A binder for this site on a NimC/NimA family protein has to satisfy several kinds of chemistry at once. The surface combines strands and loops that offer backbone hydrogen bonds, nonpolar side chains that can be covered, and both basic and acidic residues. Polar groups give up water when they are buried, so they need well-placed partners in return. The structures described here were predicted, and every verdict on binding was inferred from them without measurement.

Target sequence: MGELYNFLKDAGVWFLATDEDGQPHVRPIGTELIYNDKLYFQTGLKKKMAQQLLKNPKIEITAVKGDRWVRVQAEAVHDPDEDVQGTMLDAFPELKEMYAVGDGNTACFYLKNAIATFCSFTESPYTVKF

The starting design was a four-helix minibinder of 72 residues: QSFFDFADRIAAILLKLLREGEDGARRALAIFDHIDEEDEALAFRILRSLRRRAKKDPQAARLLRRIRERRR

Backbone model:
Amino acid sequence: MGELYNFLKDAGVWFLATDEDGQPHVRPIGTELIYNDKLYFQTGLKKKMAQQLLKNPKIEITAVKGDRWVRVQAEAVHDPDEDVQGTMLDAFPELKEMYAVGDGNTACFYLKNAIATFCSFTESPYTVKF
Amino acid sequence: QSFFDFADRIAAILLKLLREGEDGARRALAIFDHIDEEDEALAFRILRSLRRRAKKDPQAARLLRRIRERRR
Repeated sequence: MGELYNFLKDAGVWFLATDEDGQPHVRPIGTELIYNDKLYFQTGLKKKMAQQLLKNPKIEITAVKGDRWVRVQAEAVHDPDEDVQGTMLDAFPELKEMYAVGDGNTACFYLKNAIATFCSFTESPYTVKF
Repeated sequence: QSFFDFADRIAAILLKLLREGEDGARRALAIFDHIDEEDEALAFRILRSLRRRAKKDPQAARLLRRIRERRR
């Protein structure tokens, strides 16, 4: 998972696809955190994305960094642990303008059963699972 | 680089609206809320720009306070 974390961090922006009753939705995400051996991202529970994830946790992620890209299939699992909320907000202090630990909206999700495929124009793709 | 420039330009537009009075402030907040719903990475970078600007610009600090108040 460390390789995926570093790829997403270095890309700066990555794209998260969700399902709403068979309709795909996708948006840019800019947070990533390793905490307690899990890879997290943050959003708000009140947002459409979070509600979609709570109904169907299956996601796909893509990101591009120079001449490389990654594709990730996973499940996004909501973790209500307030310690990871605090760690996320400390890592991305700009989010404290909109979110607070235990505010009922701050939501951290971790990747479960992740299959990450790393691609480039010059080398064969390879896969990491976690 | 151009992605950072874009977020900084949006921050400047929001601050220009804030200077137009209360109607402008409501419009700036509504625009930010729409961006945050549709593009969390961009919303994050706008917040970063506003926090940087707030060190010297009281209107940026004011806009950030309004954003915090709406999230309560």

In the starting model, the binder's second helix met the target's K47, K48 and M98. A loop led into the third helix, which began at the target's strand residues P28 and I29 and ran past its F92, E94, L95 and E97. The fourth helix reached the target's E97 and M98. Each new design was made by substituting binder residues in the working design, the best one so far, and was compared with it.

The first design, R51→M/L64→V/I67→K, was expected to hurt badly. Binder R51 had formed a salt bridge with the target's E97, L64 had rested against the same glutamate, and I67 had grazed E97 and M98. The variant could not be placed reliably on the target, so its new contacts were unknown and no single substitution could be blamed. The starting sequence remained the working design.

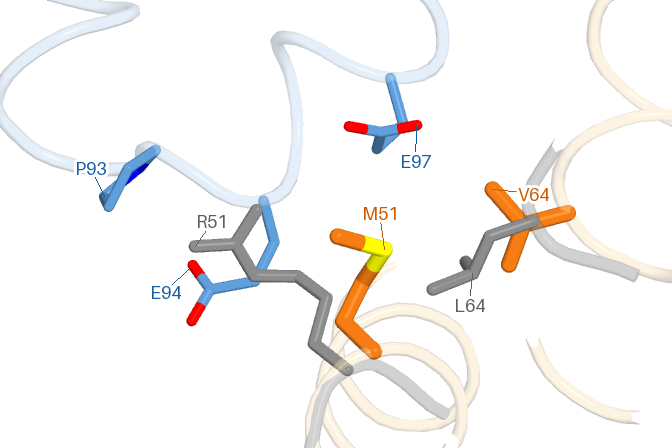
R51→M and L64→V near target P93, E94 and E97, with old side chains in gray, new ones in orange and target residues in blue. Throughout, dashed lines are the polar contacts of just the one model drawn; the text follows the consensus of the predictions, so the two can differ.

For F32→R/D36→N/R45→L, the predicted effect was negative. In the second helix, R32 still lay against the target's M98, but N36 kept only the backbone hydrogen bond to target K47, giving up the salt bridge and its contact with M98. In the third helix, leucine could not replace the hydrogen bond from R45 to the backbone of target G12. These polar losses plausibly outweighed new contacts made by binder F3 and R71, and the design was set aside.

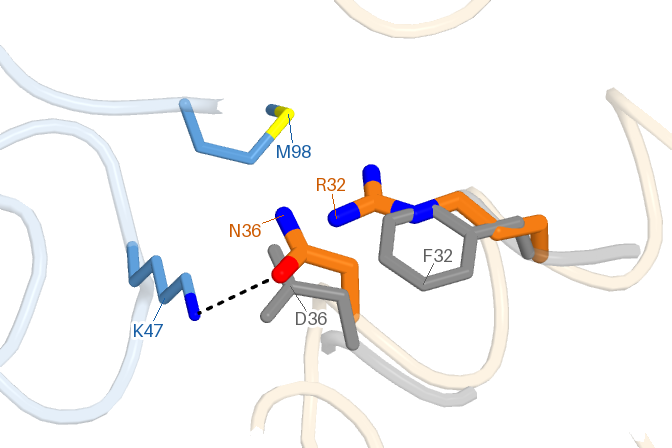
D36→N and F32→R beside target K47 and M98.

F32→I alone was expected to make little difference. The phenylalanine had leaned on the target's M98, whereas the shorter isoleucine made no lasting contact, and binder R71 gained a hydrogen bond to the backbone of target K96. The ring therefore seemed dispensable, or its loss easily offset. With no advantage to the change, F32 stayed.

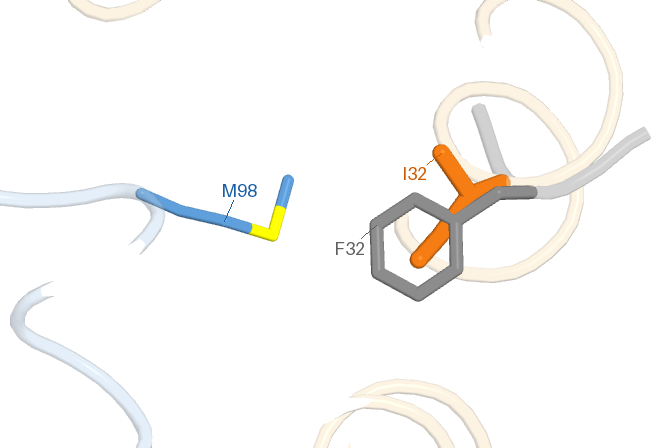
F32→I beside target M98.

D36→Q/E37→R/R48→M had a strongly negative predicted effect. It removed the salt bridges from binder D36 to target K47 and from binder R48 to target E94, and replaced E37, which had bonded to the backbone of target K48. No dependable arrangement of the complex emerged. Trading acids for a neutral and a basic residue beside target lysines may have been part of the trouble, and none of the substitutions was kept.

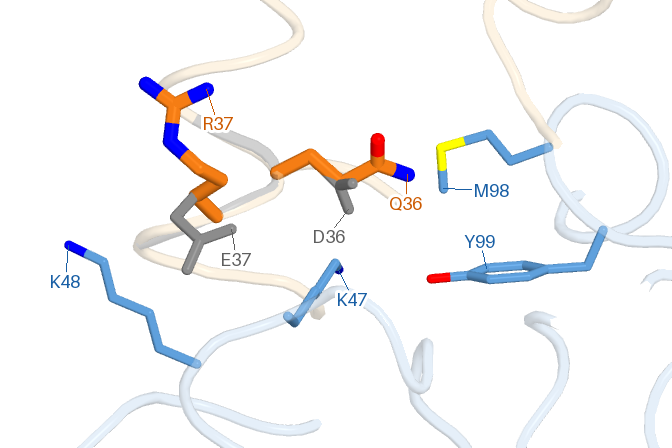
D36→Q and E37→R with target K47, K48, M98 and Y99, the variant laid onto the earlier design's pose.

A41→I/R68→E/R71→N was expected to do considerable harm. Binder A41 had nestled among the target's V13, P28 and I29 while sharing a backbone hydrogen bond with P28. Isoleucine extended the contact to G30 but lost that bond, perhaps because its branched side chain held the backbones apart. In the fourth helix, E68 exchanged the salt bridge to target E97 for a backbone hydrogen bond, while N71 still met M98. The working design was unchanged.

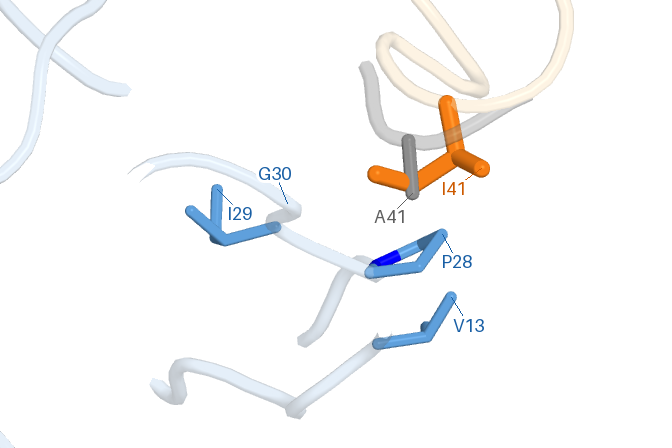
A41→I among target V13, P28, I29 and G30.

The single substitution R71→Y was expected to help greatly. Both side chains lay against the target's M98 from the end of the fourth helix, but an aromatic face is often a good partner for methionine and carries no charge to desolvate. Binder E37 also settled against target K48, and R72 gained a hydrogen bond to the backbone of target K96, suggesting a better fit beyond the ring itself. This became the working design.

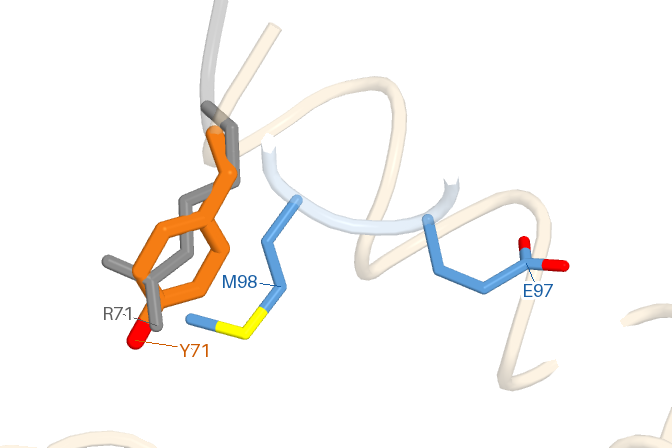
R71→Y beside target E97 and M98.

With E37→D/L47→F/Y71→R, the predicted effect was heavily negative. The design shortened the acid that touched target K48, enlarged the leucine lying among target E94, E97 and M98, and undid the tyrosine substitution. Its position on the target was too uncertain for contacts to be read. Losing Y71 probably contributed, given its effect in isolation, and the design was dropped.

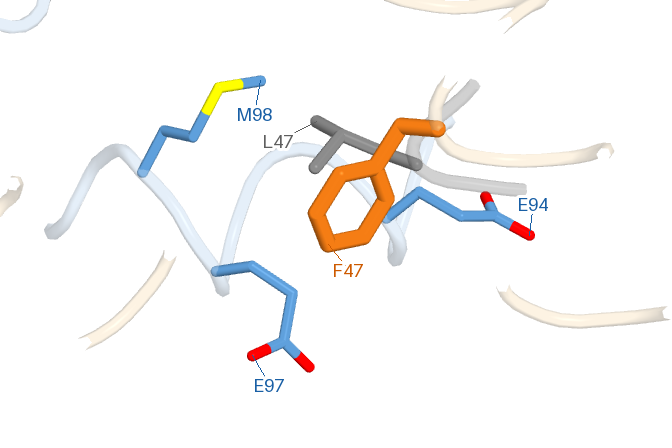
L47→F among target E94, E97 and M98.

D39→F was expected to hurt severely. Phenylalanine in this binder loop still touched the target's P28, as aspartate had, but its neighbours suffered. Binder E40 lost its backbone hydrogen bond with P28 and its contact with I29, and E37 came away from target K48. Small polar residues often stabilize the turn into a helix, so a bulky ring may have distorted this one. Aspartate was retained.

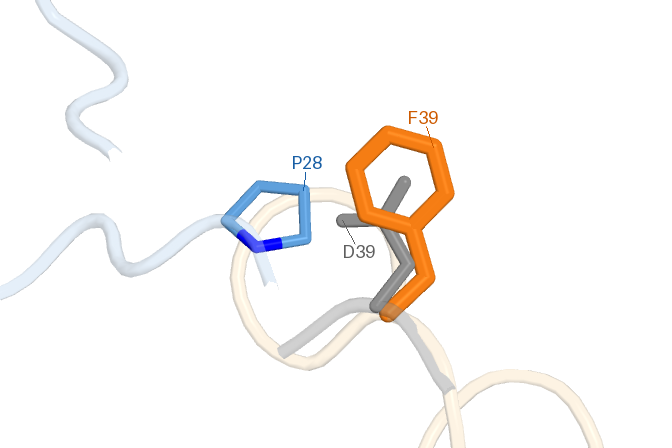
D39→F beside target P28.

The predicted effect of E38→P/E40→D/Y71→N was negative. At the start of the third helix, D40 preserved the hydrogen bond to target T43 and the salt bridge to target K47, but the backbone bond to P28 disappeared. Binder position 38 had only brushed the target, although proline there could have constrained the adjoining loop. N71 met target M98 without an aromatic ring, and binder R72 lost its bond to target K96. Nothing was carried forward.

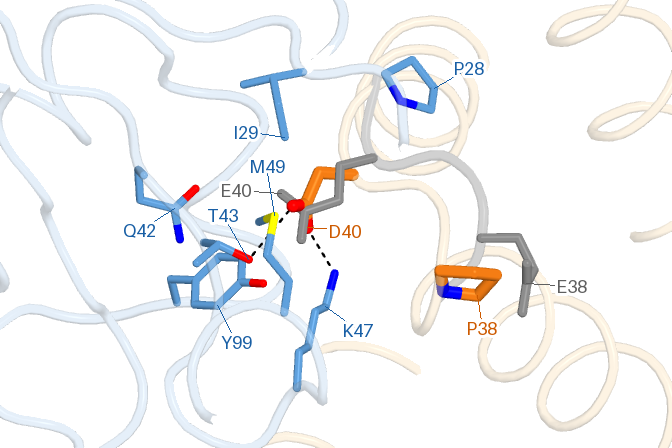
E40→D and E38→P near target P28, I29, T43 and K47.

D39→N/E40→D/K56→T was expected to help. N39 kept the loop against the target's P28, and this time D40 retained the backbone bond to P28 along with its links to target I29, T43 and K47. Binder position 56 stayed clear of the target. The contacts changed too little to explain the gain, although a shorter acid may lose less freedom when held in place. All three substitutions entered the working design.

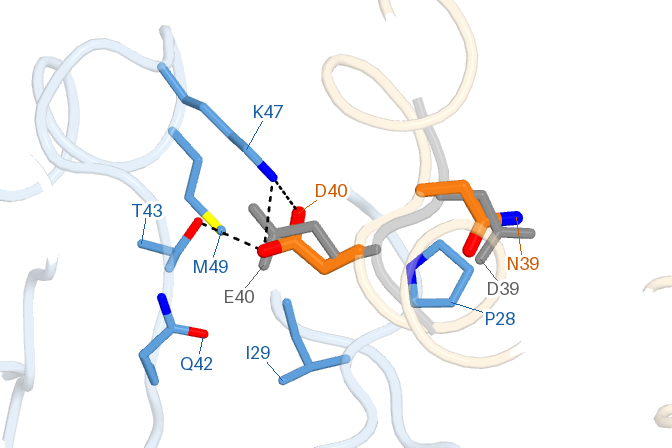
E40→D and D39→N near target P28, I29, T43 and K47.

F32→L/D40→S/I67→T carried a large negative predicted effect. L32 and T67 both touched the target's M98, but S40 made only a hydrogen bond to the backbone of target P28. The aspartate's links to I29, T43 and K47 vanished, as did the backbone bond between binder A41 and P28. Since position 32 had already tolerated a smaller residue, the missing carboxylate was a likelier culprit. The design was discarded.

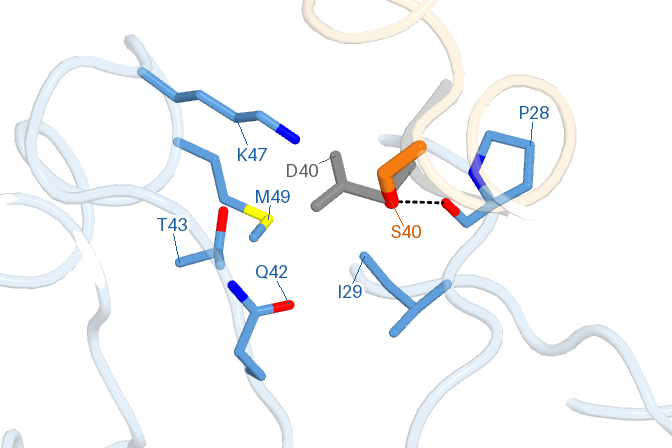
D40→S near target P28, I29, T43 and K47.

R48→E/R51→Q/R68→E was expected to hurt a great deal. These arginines of the third and fourth helices had paired with the target's E94 and E97. Now binder E48 sat close to E94 and E68 close to E97, setting like charges together, while Q51 bonded to the backbone of E94. Repulsion in place of attraction was the natural inference, and the arginines stayed.

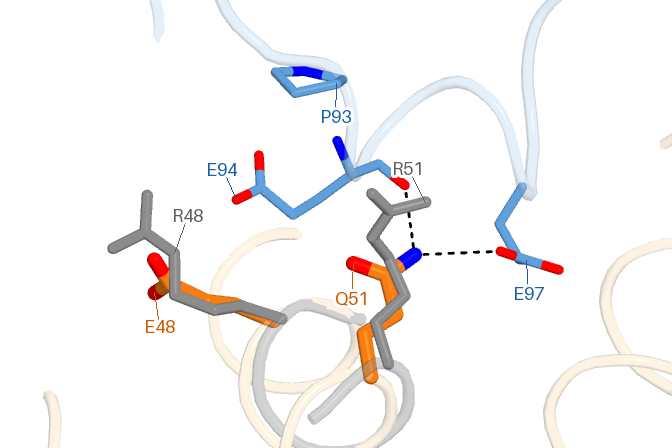
R51→Q and R48→E facing target P93, E94 and E97.

For F44→M/I67→Y/R68→N, the predicted effect was negative. In the third helix, M44 maintained the phenylalanine's contacts with target F92, E94 and L95 and added G30. Y67 only skimmed target E97, and N68 reduced the salt bridge with that residue to a hydrogen bond. The lost charge pairing offered the most evident explanation, though it was not isolated, and the working design stood.

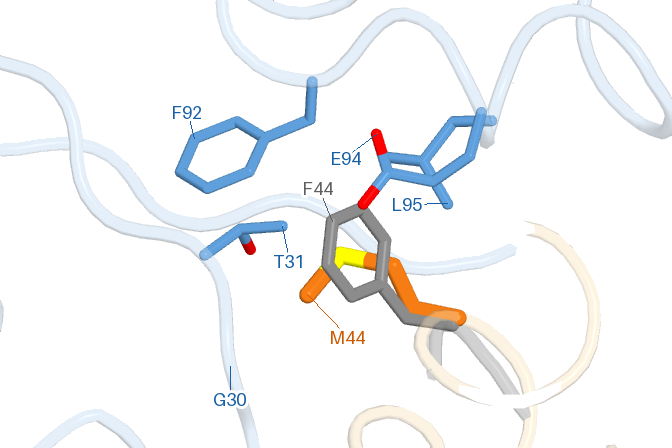
F44→M among target G30, F92, E94 and L95.

E20→Q/F44→L/R45→Y was expected to help. L44 reached the target's G30 as well as F92, E94 and L95, so an aliphatic side chain could evidently occupy this spot. Binder R45 by now only grazed the target's G12 and V13, and tyrosine restored a hydrogen bond to the G12 backbone. Position 20, in the first helix, made no stable contact before or after. The credit could not be divided, and the three were adopted together.

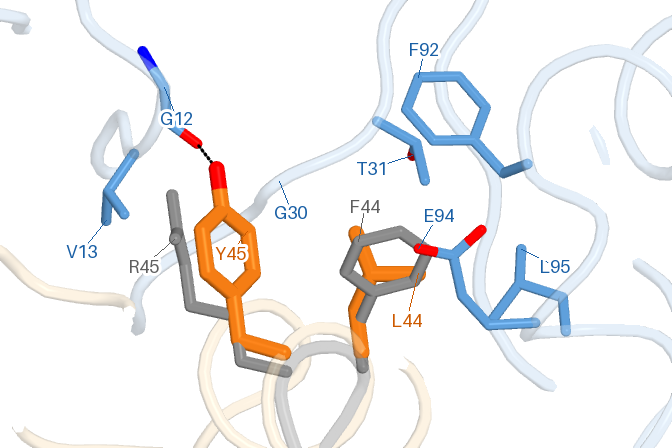
F44→L and R45→Y near target G12, V13, G30, F92 and L95.

The predicted effect of E37→P/E38→R/D40→S was sharply negative. Proline gave up the glutamate's contact and hydrogen bond with target K48, while R38 remained at the fringe of the interface. Serine again lost the links to target I29, T43 and K47, and binder A41 again lost its backbone bond to P28. The repetition suggested that the acid at position 40 helped seat its neighbour too. The design was not kept.

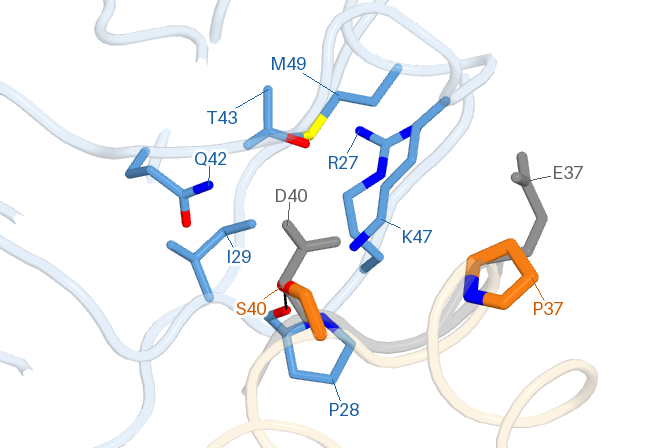
D40→S and E37→P near target P28, I29, T43 and K47.

E37→I/R51→N/R72→Y was expected to hurt. Isoleucine could not reproduce the side-chain hydrogen bonding of a glutamate, and the link to target K48 was lost. N51 fell short of a salt bridge with target E97. At the binder's tail, R72 had stretched along target E97 through A100, whereas tyrosine rested only on A100, although it bonded to the backbones of K96 and Y99. Contact thinned at each position, and the earlier residues were retained.

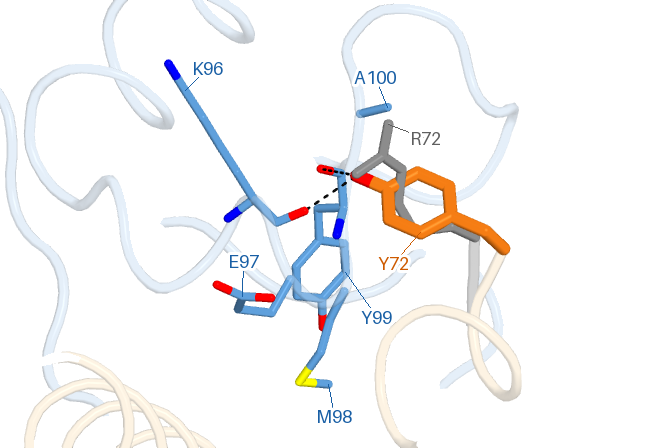
R72→Y along target K96, E97, M98, Y99 and A100.

F32→Y/Y45→W/Y71→F also had a negative predicted effect. Binder positions 32 and 71 both stayed against the target's M98, but W45 lost the hydrogen bond to target G12 and made only glancing contact. This was consistent with a role for the hydroxyl of Y45, although a cost from either of the other substitutions could not be excluded. The working design remained as it was.

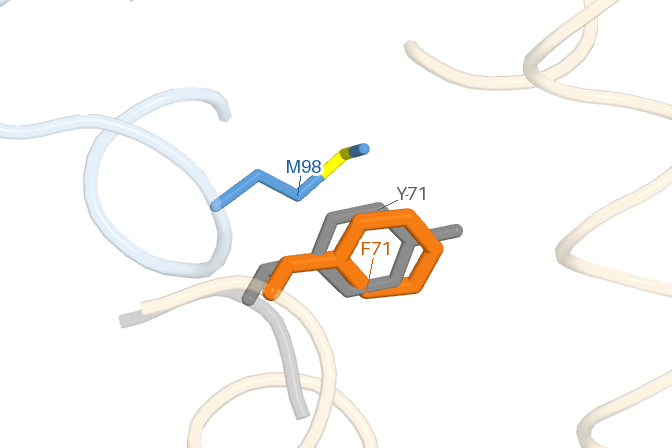
Y71→F beside target M98.

D40→G/R68→Y/Y71→T was expected to be very damaging. It removed the carboxylate that engaged target T43 and K47, a charge paired with target E97, and the ring against target M98. The prediction gave no trustworthy placement for the binder, so the individual costs were unknown, and the design was abandoned.

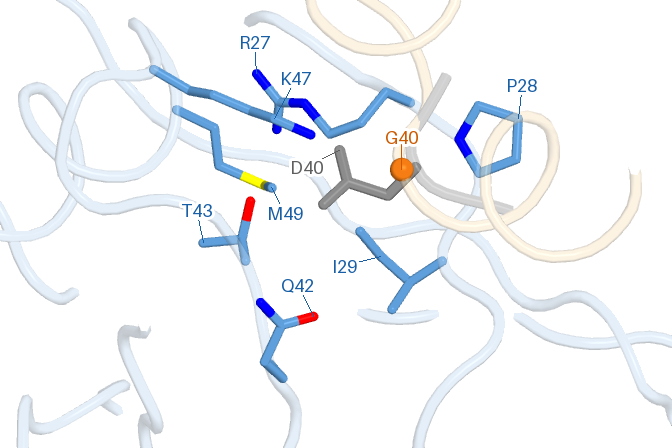
D40→G near target P28, I29, T43 and K47, the variant laid onto the earlier design's pose.

R51→L on its own was predicted to be roughly neutral. Leucine stayed against the target's E94 and E97 while losing the salt bridge to E97 and the contact with P93. That bridge thus appeared dispensable, perhaps because binder R68 could serve the same glutamate. It also cautioned against blaming position 51 for earlier combined losses. Arginine was left in place.

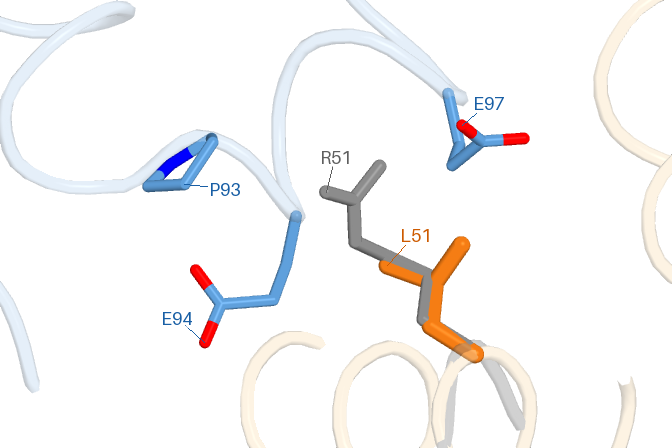
R51→L facing target P93, E94 and E97.

The best design overall carried E20→Q/D39→N/E40→D/F44→L/R45→Y/K56→T/R71→Y. It was predicted to be far better than the start, and its interface was modelled with confidence.

Final sequence: QSFFDFADRIAAILLKLLRQGEDGARRALAIFDHIDEENDALALYILRSLRRRAKTDPQAARLLRRIRERYR

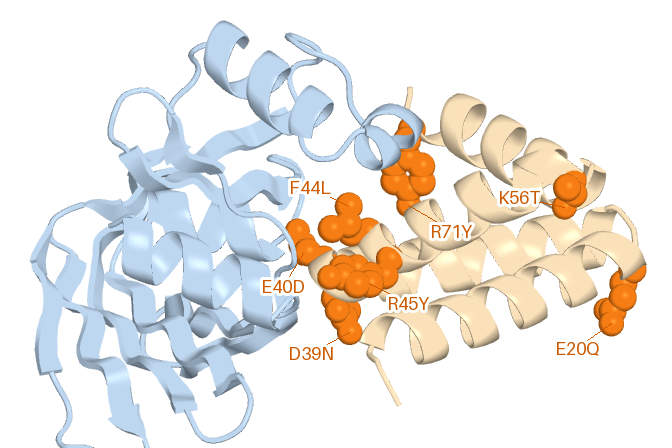
The whole final complex, with the target in pale blue, the binder in pale orange and the side chains that differ from the start as orange spheres.

The predictions favored a binder anchored to the target's strands at the start of its third helix. That meant a small polar residue at binder position 39, an acid at 40 to engage target T43 and K47, and alanine at 41, with the backbones of 40 and 41 bonded to target P28. Further along, they favored leucine at 44 against target F92 and L95, tyrosine at 45 bonded to target G12, and leucine at 47 beside target M98. Tyrosine at binder position 71, also against M98, was the one gain traced to a single substitution.

Around these contacts, the predictions favored complementary charge: binder D36 and E37 by the target's K47 and K48, binder R48 and R68 opposite its E94 and E97, and R72 along the stretch from K96 to A100. Positions 32 and 51 each tolerated an aliphatic replacement. The clearest thing to avoid was a bulky aromatic residue at 39. On the less direct evidence of combined substitutions, the predictions also disfavored enlarging 41, removing the acid at 40, placing proline just before the loop, and turning acids toward the target's glutamates.